Student: A loop proline, set among helices, marks this site on a hemerythrin domain-containing protein from Streptomycetaceae. The binder is a 91-residue minibinder.

The target sequence is MPASSPIDLIDTLTEQHERIRELLAEVESTDDAARQDALDELGDLLVLHETGEGYLTAPDAGSSSAEAADLARRLTALDAAGPDFAAGFARFAADVRAHAEREEREEFPAARAAHSPDELHEMGNRLLKAERGTLSG

The starting design is SADELLAELEEIREIIDESKMSPDFKEILKLFVKRIMKVVQKVKKRGESVENPAEQIDDFIDVVVYFIEKADGGAGAAKVAALRALLASRR

How do they meet?

Tutor: Binder Ser22 makes a backbone-to-backbone hydrogen bond with that proline, target Pro59, while binder helices 2 and 3 supply the other main contacts. Every structure and binding effect here comes from computation, not experiment.

Student: What happens to binding with Leu29→Ile in the binder?

Tutor: Predicted binding decreases. In helix 2, Leu29 only grazes target Thr51, whereas isoleucine packs against it, so the contacts don't explain the loss. A beta-branched side chain may suit the helix less well. The start remains the best design so far, and each trial builds on the best.

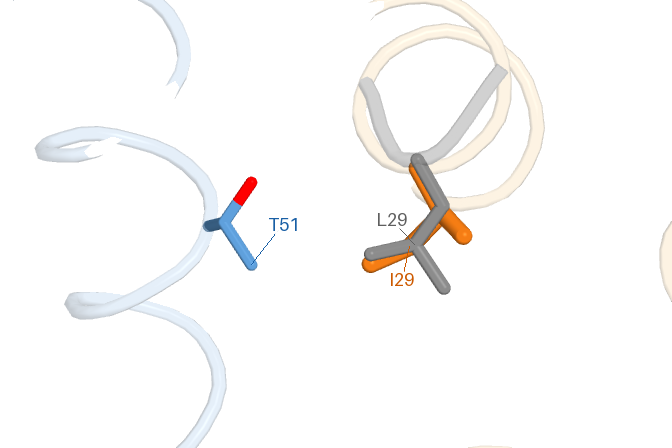
Leu29→Ile near target Thr51, with the old side chain gray, the new one orange and the target blue. These views use one predicted model apiece and draw its polar contacts as dashes; the text goes by what most predictions agree on, which may be fewer bonds.

Student: Does Phe25→Tyr + Glu27→Pro reduce the hold on the target?

Tutor: Yes, the predicted hold is greatly reduced, with no reliable pose. Phe25 normally rests on target Gly54, Pro59 and Ser65, and Glu27 forms a salt bridge with target Arg73. Proline removes that charge and may distort helix 2, while tyrosine's hydroxyl may not fit.

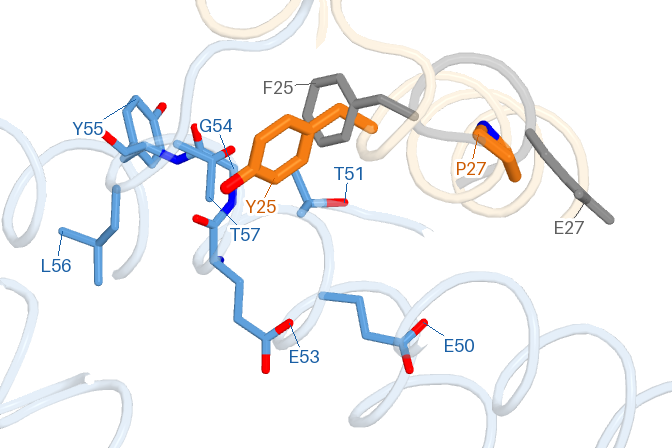
Phe25→Tyr + Glu27→Pro laid onto the earlier pose, near target Thr51, Gly54 and Tyr55.

Student: Summarise the effect of Ser22→Met + Phe25→His + Tyr66→Val + Lys70→Val.

Tutor: Sharply reduced predicted binding, and the binder's position is uncertain. Ser22, Phe25 and Lys70 all meet target Pro59, and Tyr66 lies against target Tyr55. The edits probably dismantle the packing around the proline, though none can be singled out.

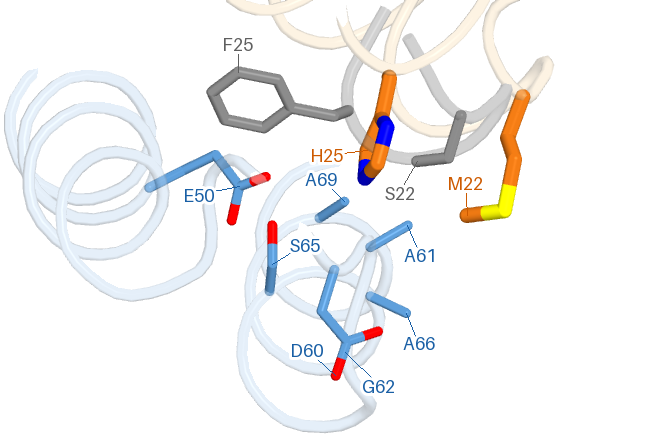
Phe25→His + Ser22→Met near target Asp60, Ala61 and Ser65.

Student: What happens with Ile28→Tyr + Asp62→Gln?

Tutor: Computed binding decreases steeply, leaving no dependable pose. Ile28 nestles among target Glu50, Thr51, Ala68 and Ala69, where tyrosine may be too bulky. Glutamine also lacks the charge that pairs Asp62 with target Lys129.

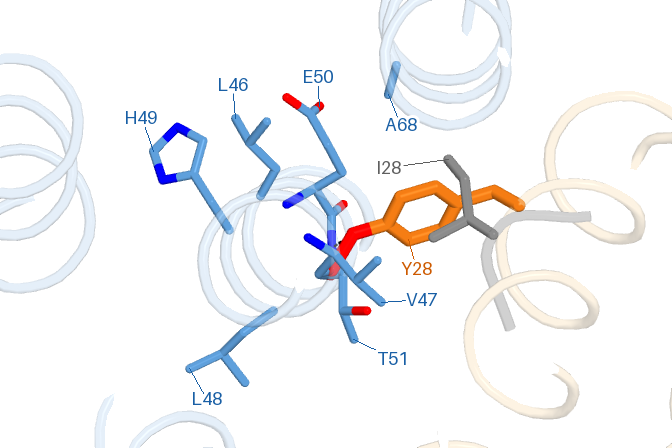
Ile28→Tyr near target Glu50, Thr51 and Ala68.

Student: Does Phe25→Leu + Tyr66→Glu loosen the hold?

Tutor: Yes, the modelled hold is far weaker, and the arrangement is unresolved. Two rings disappear, one from beside target Gly54 and Pro59, the other from target Tyr55. Leucine and a charged glutamate may cover those surfaces poorly.

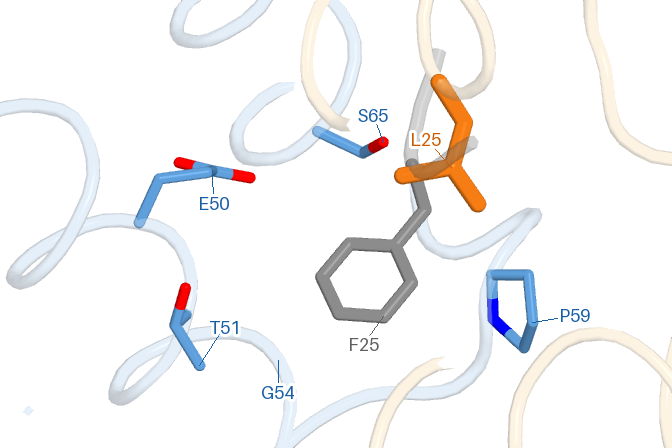
Phe25→Leu near target Gly54, Pro59 and Ser65.

Student: Sum up Phe25→Val + Arg35→Asn.

Tutor: Much reduced predicted binding, with no trustworthy placement. Arg35, in helix 2, lies along target Gly43, Asp44 and Val47 and pairs with the aspartate. Asparagine is shorter and neutral, and valine probably cannot fill the space Phe25 leaves.

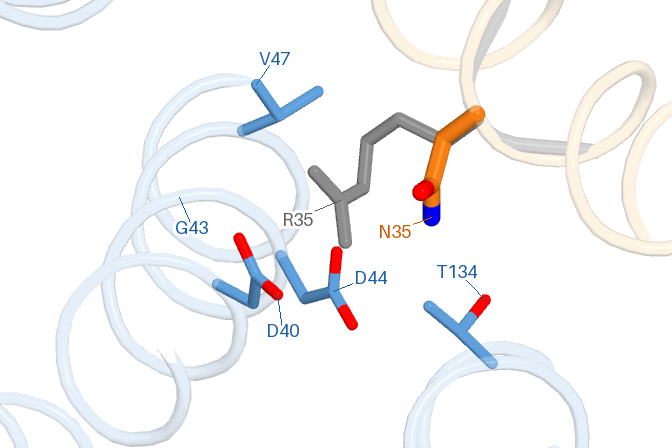
Arg35→Asn laid onto the earlier pose, near target Gly43, Asp44 and Val47.

Student: What does Asp24→Met do to binding?

Tutor: Predicted binding decreases greatly. Asp24 touches target Ser65, Ala66 and Ala69. Methionine keeps only the alanines, and binder Ile28 loses target Ala68. A short acidic residue may seat this end of helix 2 better than a long nonpolar one.

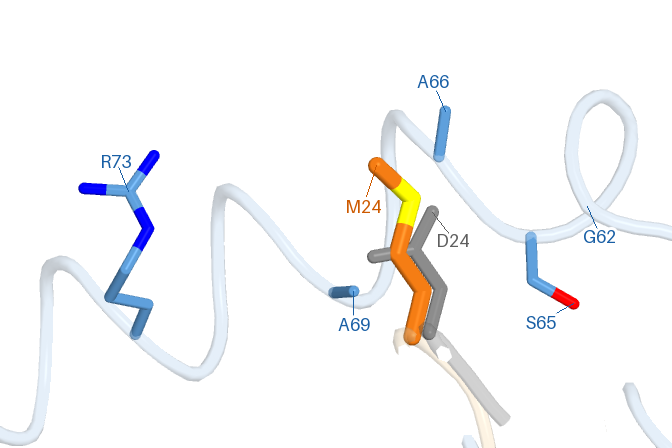
Asp24→Met near target Ser65, Ala66 and Ala69.

Student: Does Leu29→Lys + Phe32→Val + Glu48→Asp + Asp59→Ala weaken the hold?

Tutor: Yes, the computed hold is much weaker, with no settled pose. Phe32 covers target Val47, Leu48 and Thr51, and Asp59 meets target Lys129. Shrinking both probably costs packing, while lysine brings charge near that largely nonpolar patch. Binder Glu48, in a loop, has no lasting target contact.

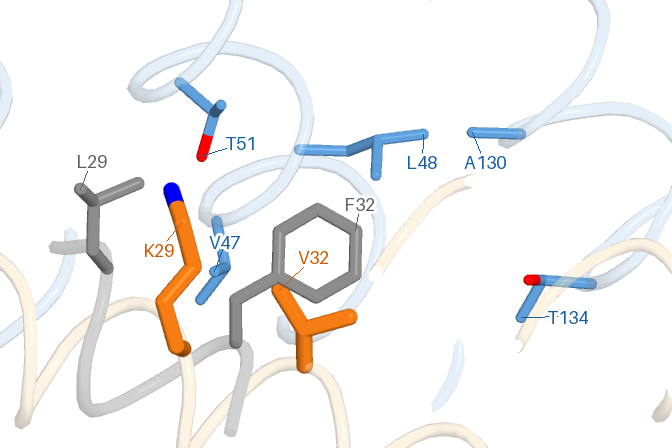
Phe32→Val + Leu29→Lys near target Val47, Leu48 and Thr51.

Student: Summarise Lys20→Arg + Phe25→Tyr + Leu29→Ala + Leu31→Ile.

Tutor: Greatly reduced predicted binding, and the new contacts are uncertain. Lys20 and Leu29 only brush the target, while Leu31 rests on target Val47. Tyrosine again replaces Phe25, which suggests its hydroxyl is unwelcome, but neither trial isolates it.

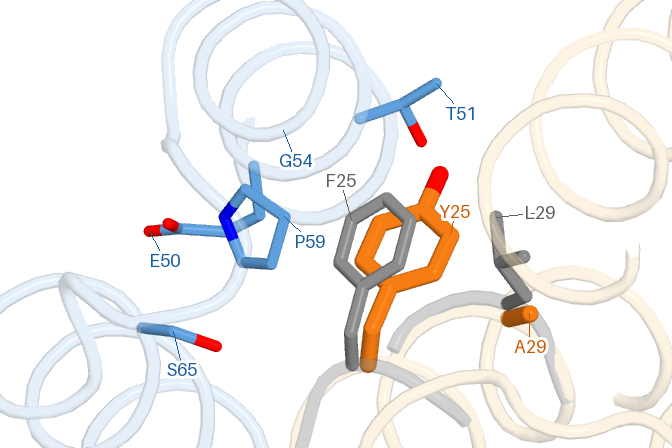
Phe25→Tyr + Leu29→Ala near target Thr51, Gly54 and Pro59.

Student: What happens with Ser22→Thr + Phe25→Leu + Ile28→Asp + Gln56→Glu?

Tutor: Predicted binding decreases sharply, and the binder cannot be placed reliably. Aspartate puts a charge where Ile28 packs beside target Glu50, which may invite repulsion. The Phe25 ring also goes, and Gln56, against target Gly133, turns acidic.

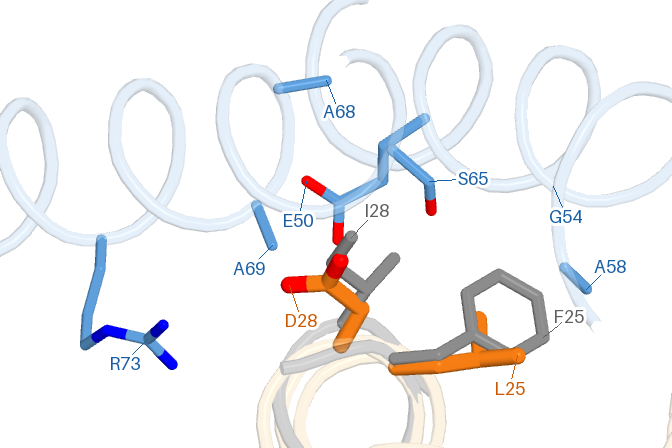
Ile28→Asp + Phe25→Leu near target Glu50, Gly54 and Ala68.

Student: Does Arg35→Ile reduce the hold?

Tutor: No, the predicted hold becomes firmer, making this the best design so far. Arginine's salt bridge to target Asp44 goes, but binder Lys38 takes it over. Isoleucine packs against target Asp44, Val47 and Thr134, and binder Phe32 trades target Val47 for Ala130. A compact hydrophobic side chain seems to suit this spot, with a neighbour supplying the charge.

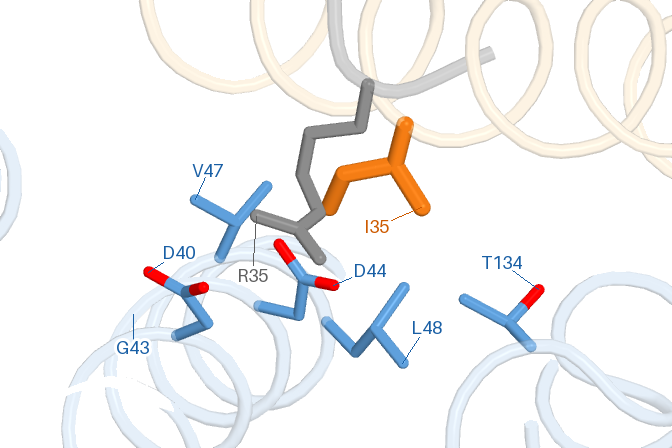
Arg35→Ile near target Asp44, Val47 and Thr134.

Student: Sum up Phe32→Val + Pro53→Ala + Asp59→Tyr + Val63→Met.

Tutor: Reduced predicted binding. Phe32 now contacts target Leu48, Thr51, Ala130 and Glu131, whereas valine merely skims target Val47 and Thr51. In helix 3, tyrosine keeps target Lys129 but loses Asp59's salt bridge to target Arg132. Methionine reaches target Tyr55 instead of Arg126, and binder position 53 makes no steady contact either way.

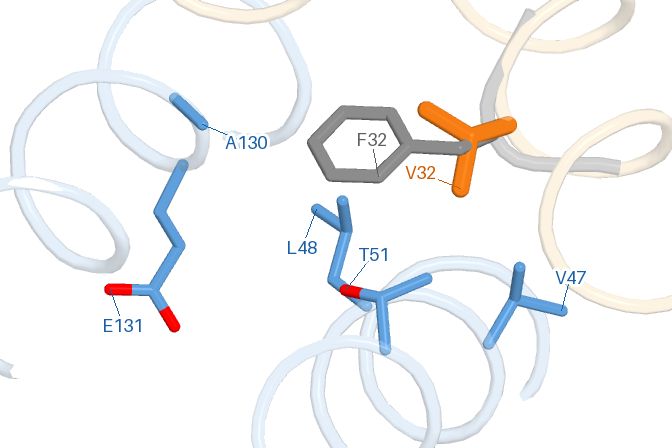
Phe32→Val near target Leu48, Thr51 and Ala130.

Student: What does Phe25→Ile + Glu55→Met do?

Tutor: Modelled binding decreases. Isoleucine loses target Gly54 and Pro59 and scarcely reaches Ser65, and binder Ser22's backbone hydrogen bond disappears. Methionine gives up Glu55's salt bridge to target Arg132. The ring may help position the neighbouring binder loop, though either edit could contribute.

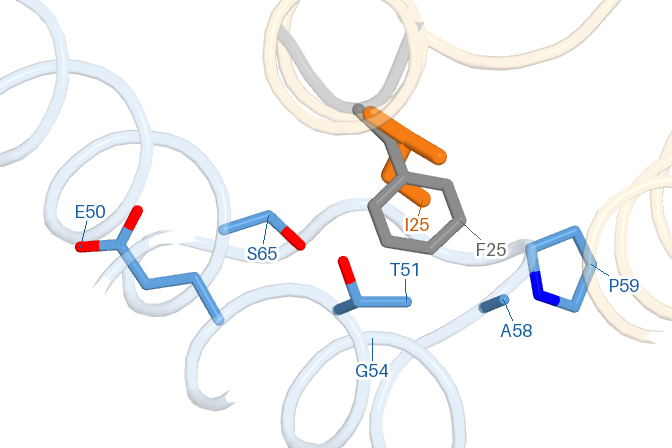
Phe25→Ile near target Gly54, Pro59 and Ser65.

Student: Does Phe32→Val alone reduce the hold?

Tutor: Yes, the predicted hold is reduced. The ring's broad packing again shrinks to glancing contact with target Val47 and Thr51, and binder Asp59 loses target Ala130. Valine appears too small to span these two target helices.

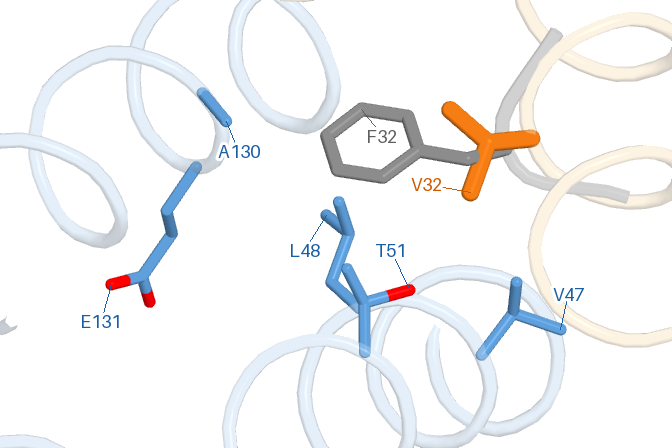
Phe32→Val near target Val47, Leu48 and Glu131.

Student: Summarise Glu27→Asp + Phe67→Asn.

Tutor: Severely reduced computed binding, with no clear pose. Phe67, in helix 3, covers target Gly54, Tyr55 and Pro59, which a small polar asparagine probably cannot do. Aspartate keeps Glu27's charge but may fall short of target Arg73.

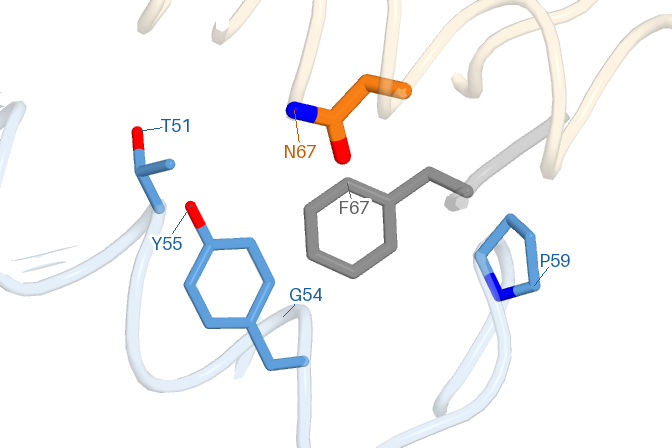
Phe67→Asn near target Gly54, Tyr55 and Pro59.

Student: What happens with Phe32→Tyr + Val63→Met?

Tutor: Predicted binding increases, and both edits join the best design so far. Tyrosine keeps a ring against target Leu48 and Thr51, picks up Val47, and hydrogen-bonds to target Thr134. Methionine exchanges target Arg126 for Thr51, Tyr55 and Ala130. These gains seem to outweigh losses that include binder Lys38's salt bridge, but neither edit is tested alone.

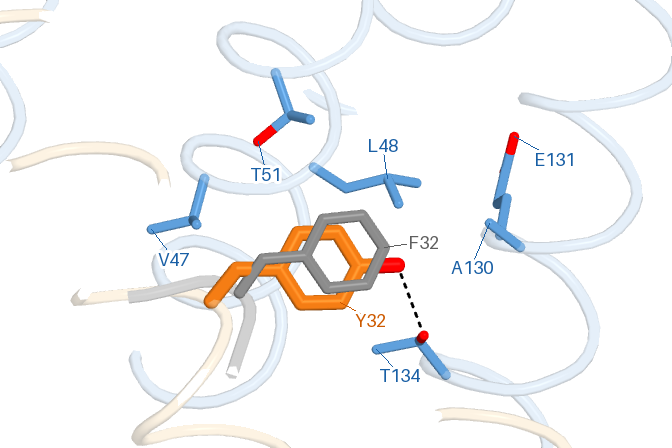
Phe32→Tyr near target Leu48, Thr51 and Thr134.

Student: Does Phe25→Met + Leu29→Gly + Ile35→Leu + Glu55→Asp loosen the hold?

Tutor: Yes, the expected hold is far weaker, and the pose is uncertain. Phe25 lies on target Gly54 and Pro59, Leu29 on target Thr51, and Ile35 on target Asp44 and Val47, while Glu55 now pairs with target Lys129. All four contact points change together, and glycine may also destabilise helix 2.

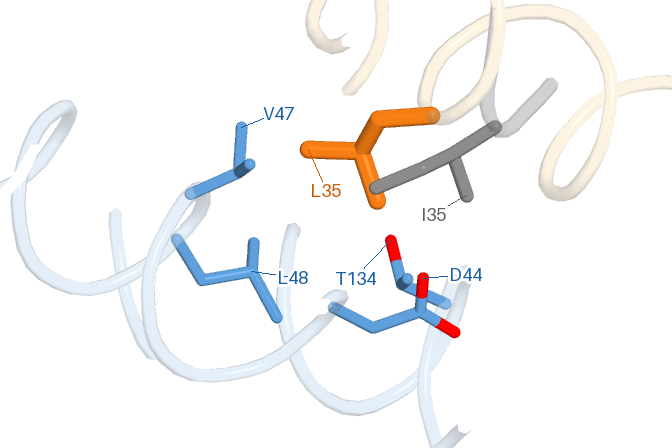
Ile35→Leu near target Asp44 and Val47.

Student: Sum up Val39→Lys + Val50→Thr + Glu51→Ala + Gln56→Ala.

Tutor: Enhanced predicted binding, so all four are kept. Val39 has no lasting contact, but the longer lysine reaches target Thr134 and hydrogen-bonds to the backbone of target Ser136. Ala56 gives up glutamine's bond to the backbone of target Gly133, and binder positions 50 and 51 remain without steady contacts. Binder Lys38 regains target Asp44. Lys39 is a plausible contributor, though its effect is not isolated.

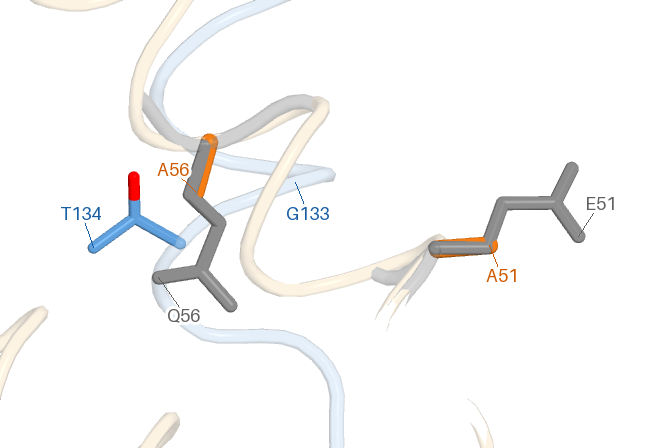
Gln56→Ala + Glu51→Ala, shown with target Gly133 and Thr134.

Student: What happens with Ser22→Trp + Glu27→Trp + Phe67→Arg + Ala71→Tyr?

Tutor: Predicted binding decreases drastically, with no credible pose. Ser22 and Ala71 both meet target Pro59, where large rings may crowd. Tryptophan cannot replace Glu27's salt bridge to target Arg73, and arginine puts charge where Phe67 covers target Thr51, Gly54 and Tyr55.

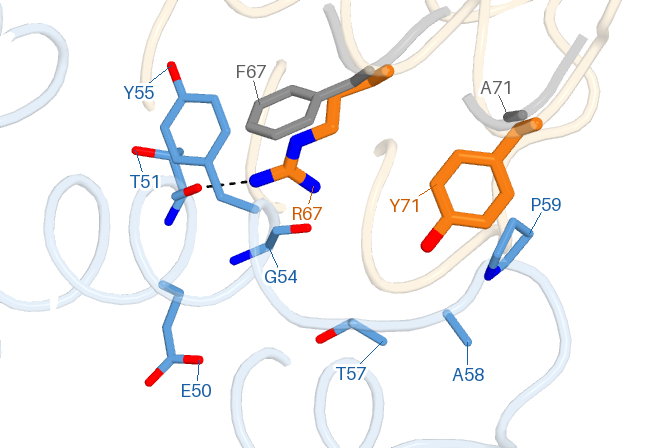
Phe67→Arg + Ala71→Tyr near target Gly54, Tyr55 and Pro59.

Student: Which design is best overall?

Tutor: The one carrying Phe32→Tyr + Arg35→Ile + Val39→Lys + Val50→Thr + Glu51→Ala + Gln56→Ala + Val63→Met. It is predicted to bind far better than the start, with a confidently modelled interface.

Its sequence is SADELLAELEEIREIIDESKMSPDFKEILKLYVKIIMKKVQKVKKRGESTANPAEAIDDFIDMVVYFIEKADGGAGAAKVAALRALLASRR

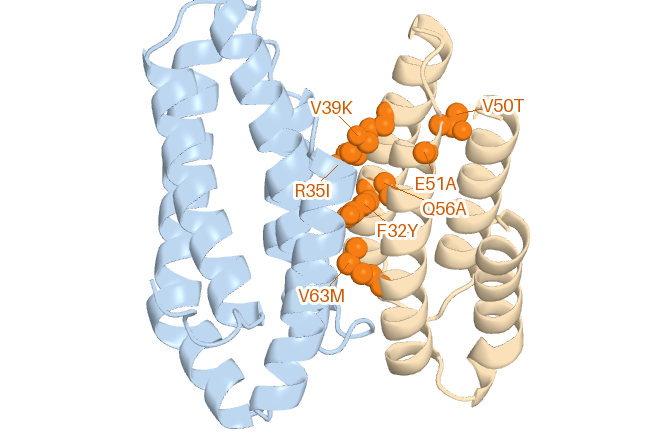
The final complex, with the target pale blue, the binder pale orange and side chains that differ from the start as orange spheres.

Student: What does this target want from a binder?

Tutor: The predictions favor a hydrophobic centre along target Val47, Thr51, Gly54, Tyr55 and Pro59. The binder supplies rings at Phe25, Tyr32, Tyr66 and Phe67, and aliphatic side chains at Ile28, Ile35 and Met63.

Around that centre, they favor matched charges: binder Asp24 and Glu27 with target Arg73, binder Lys38 with target Asp44, and binder Glu55 and Asp59 with target Lys129. Binder Ser22, Tyr32 and Lys39 add hydrogen bonds.

Single edits argue against methionine at binder position 24, isoleucine at 29 and valine at 32. Combined edits suggest, less certainly, that one should avoid replacing Phe25 or Phe67, putting bulk or charge at 28, crowding target Pro59, or placing proline or glycine in helix 2.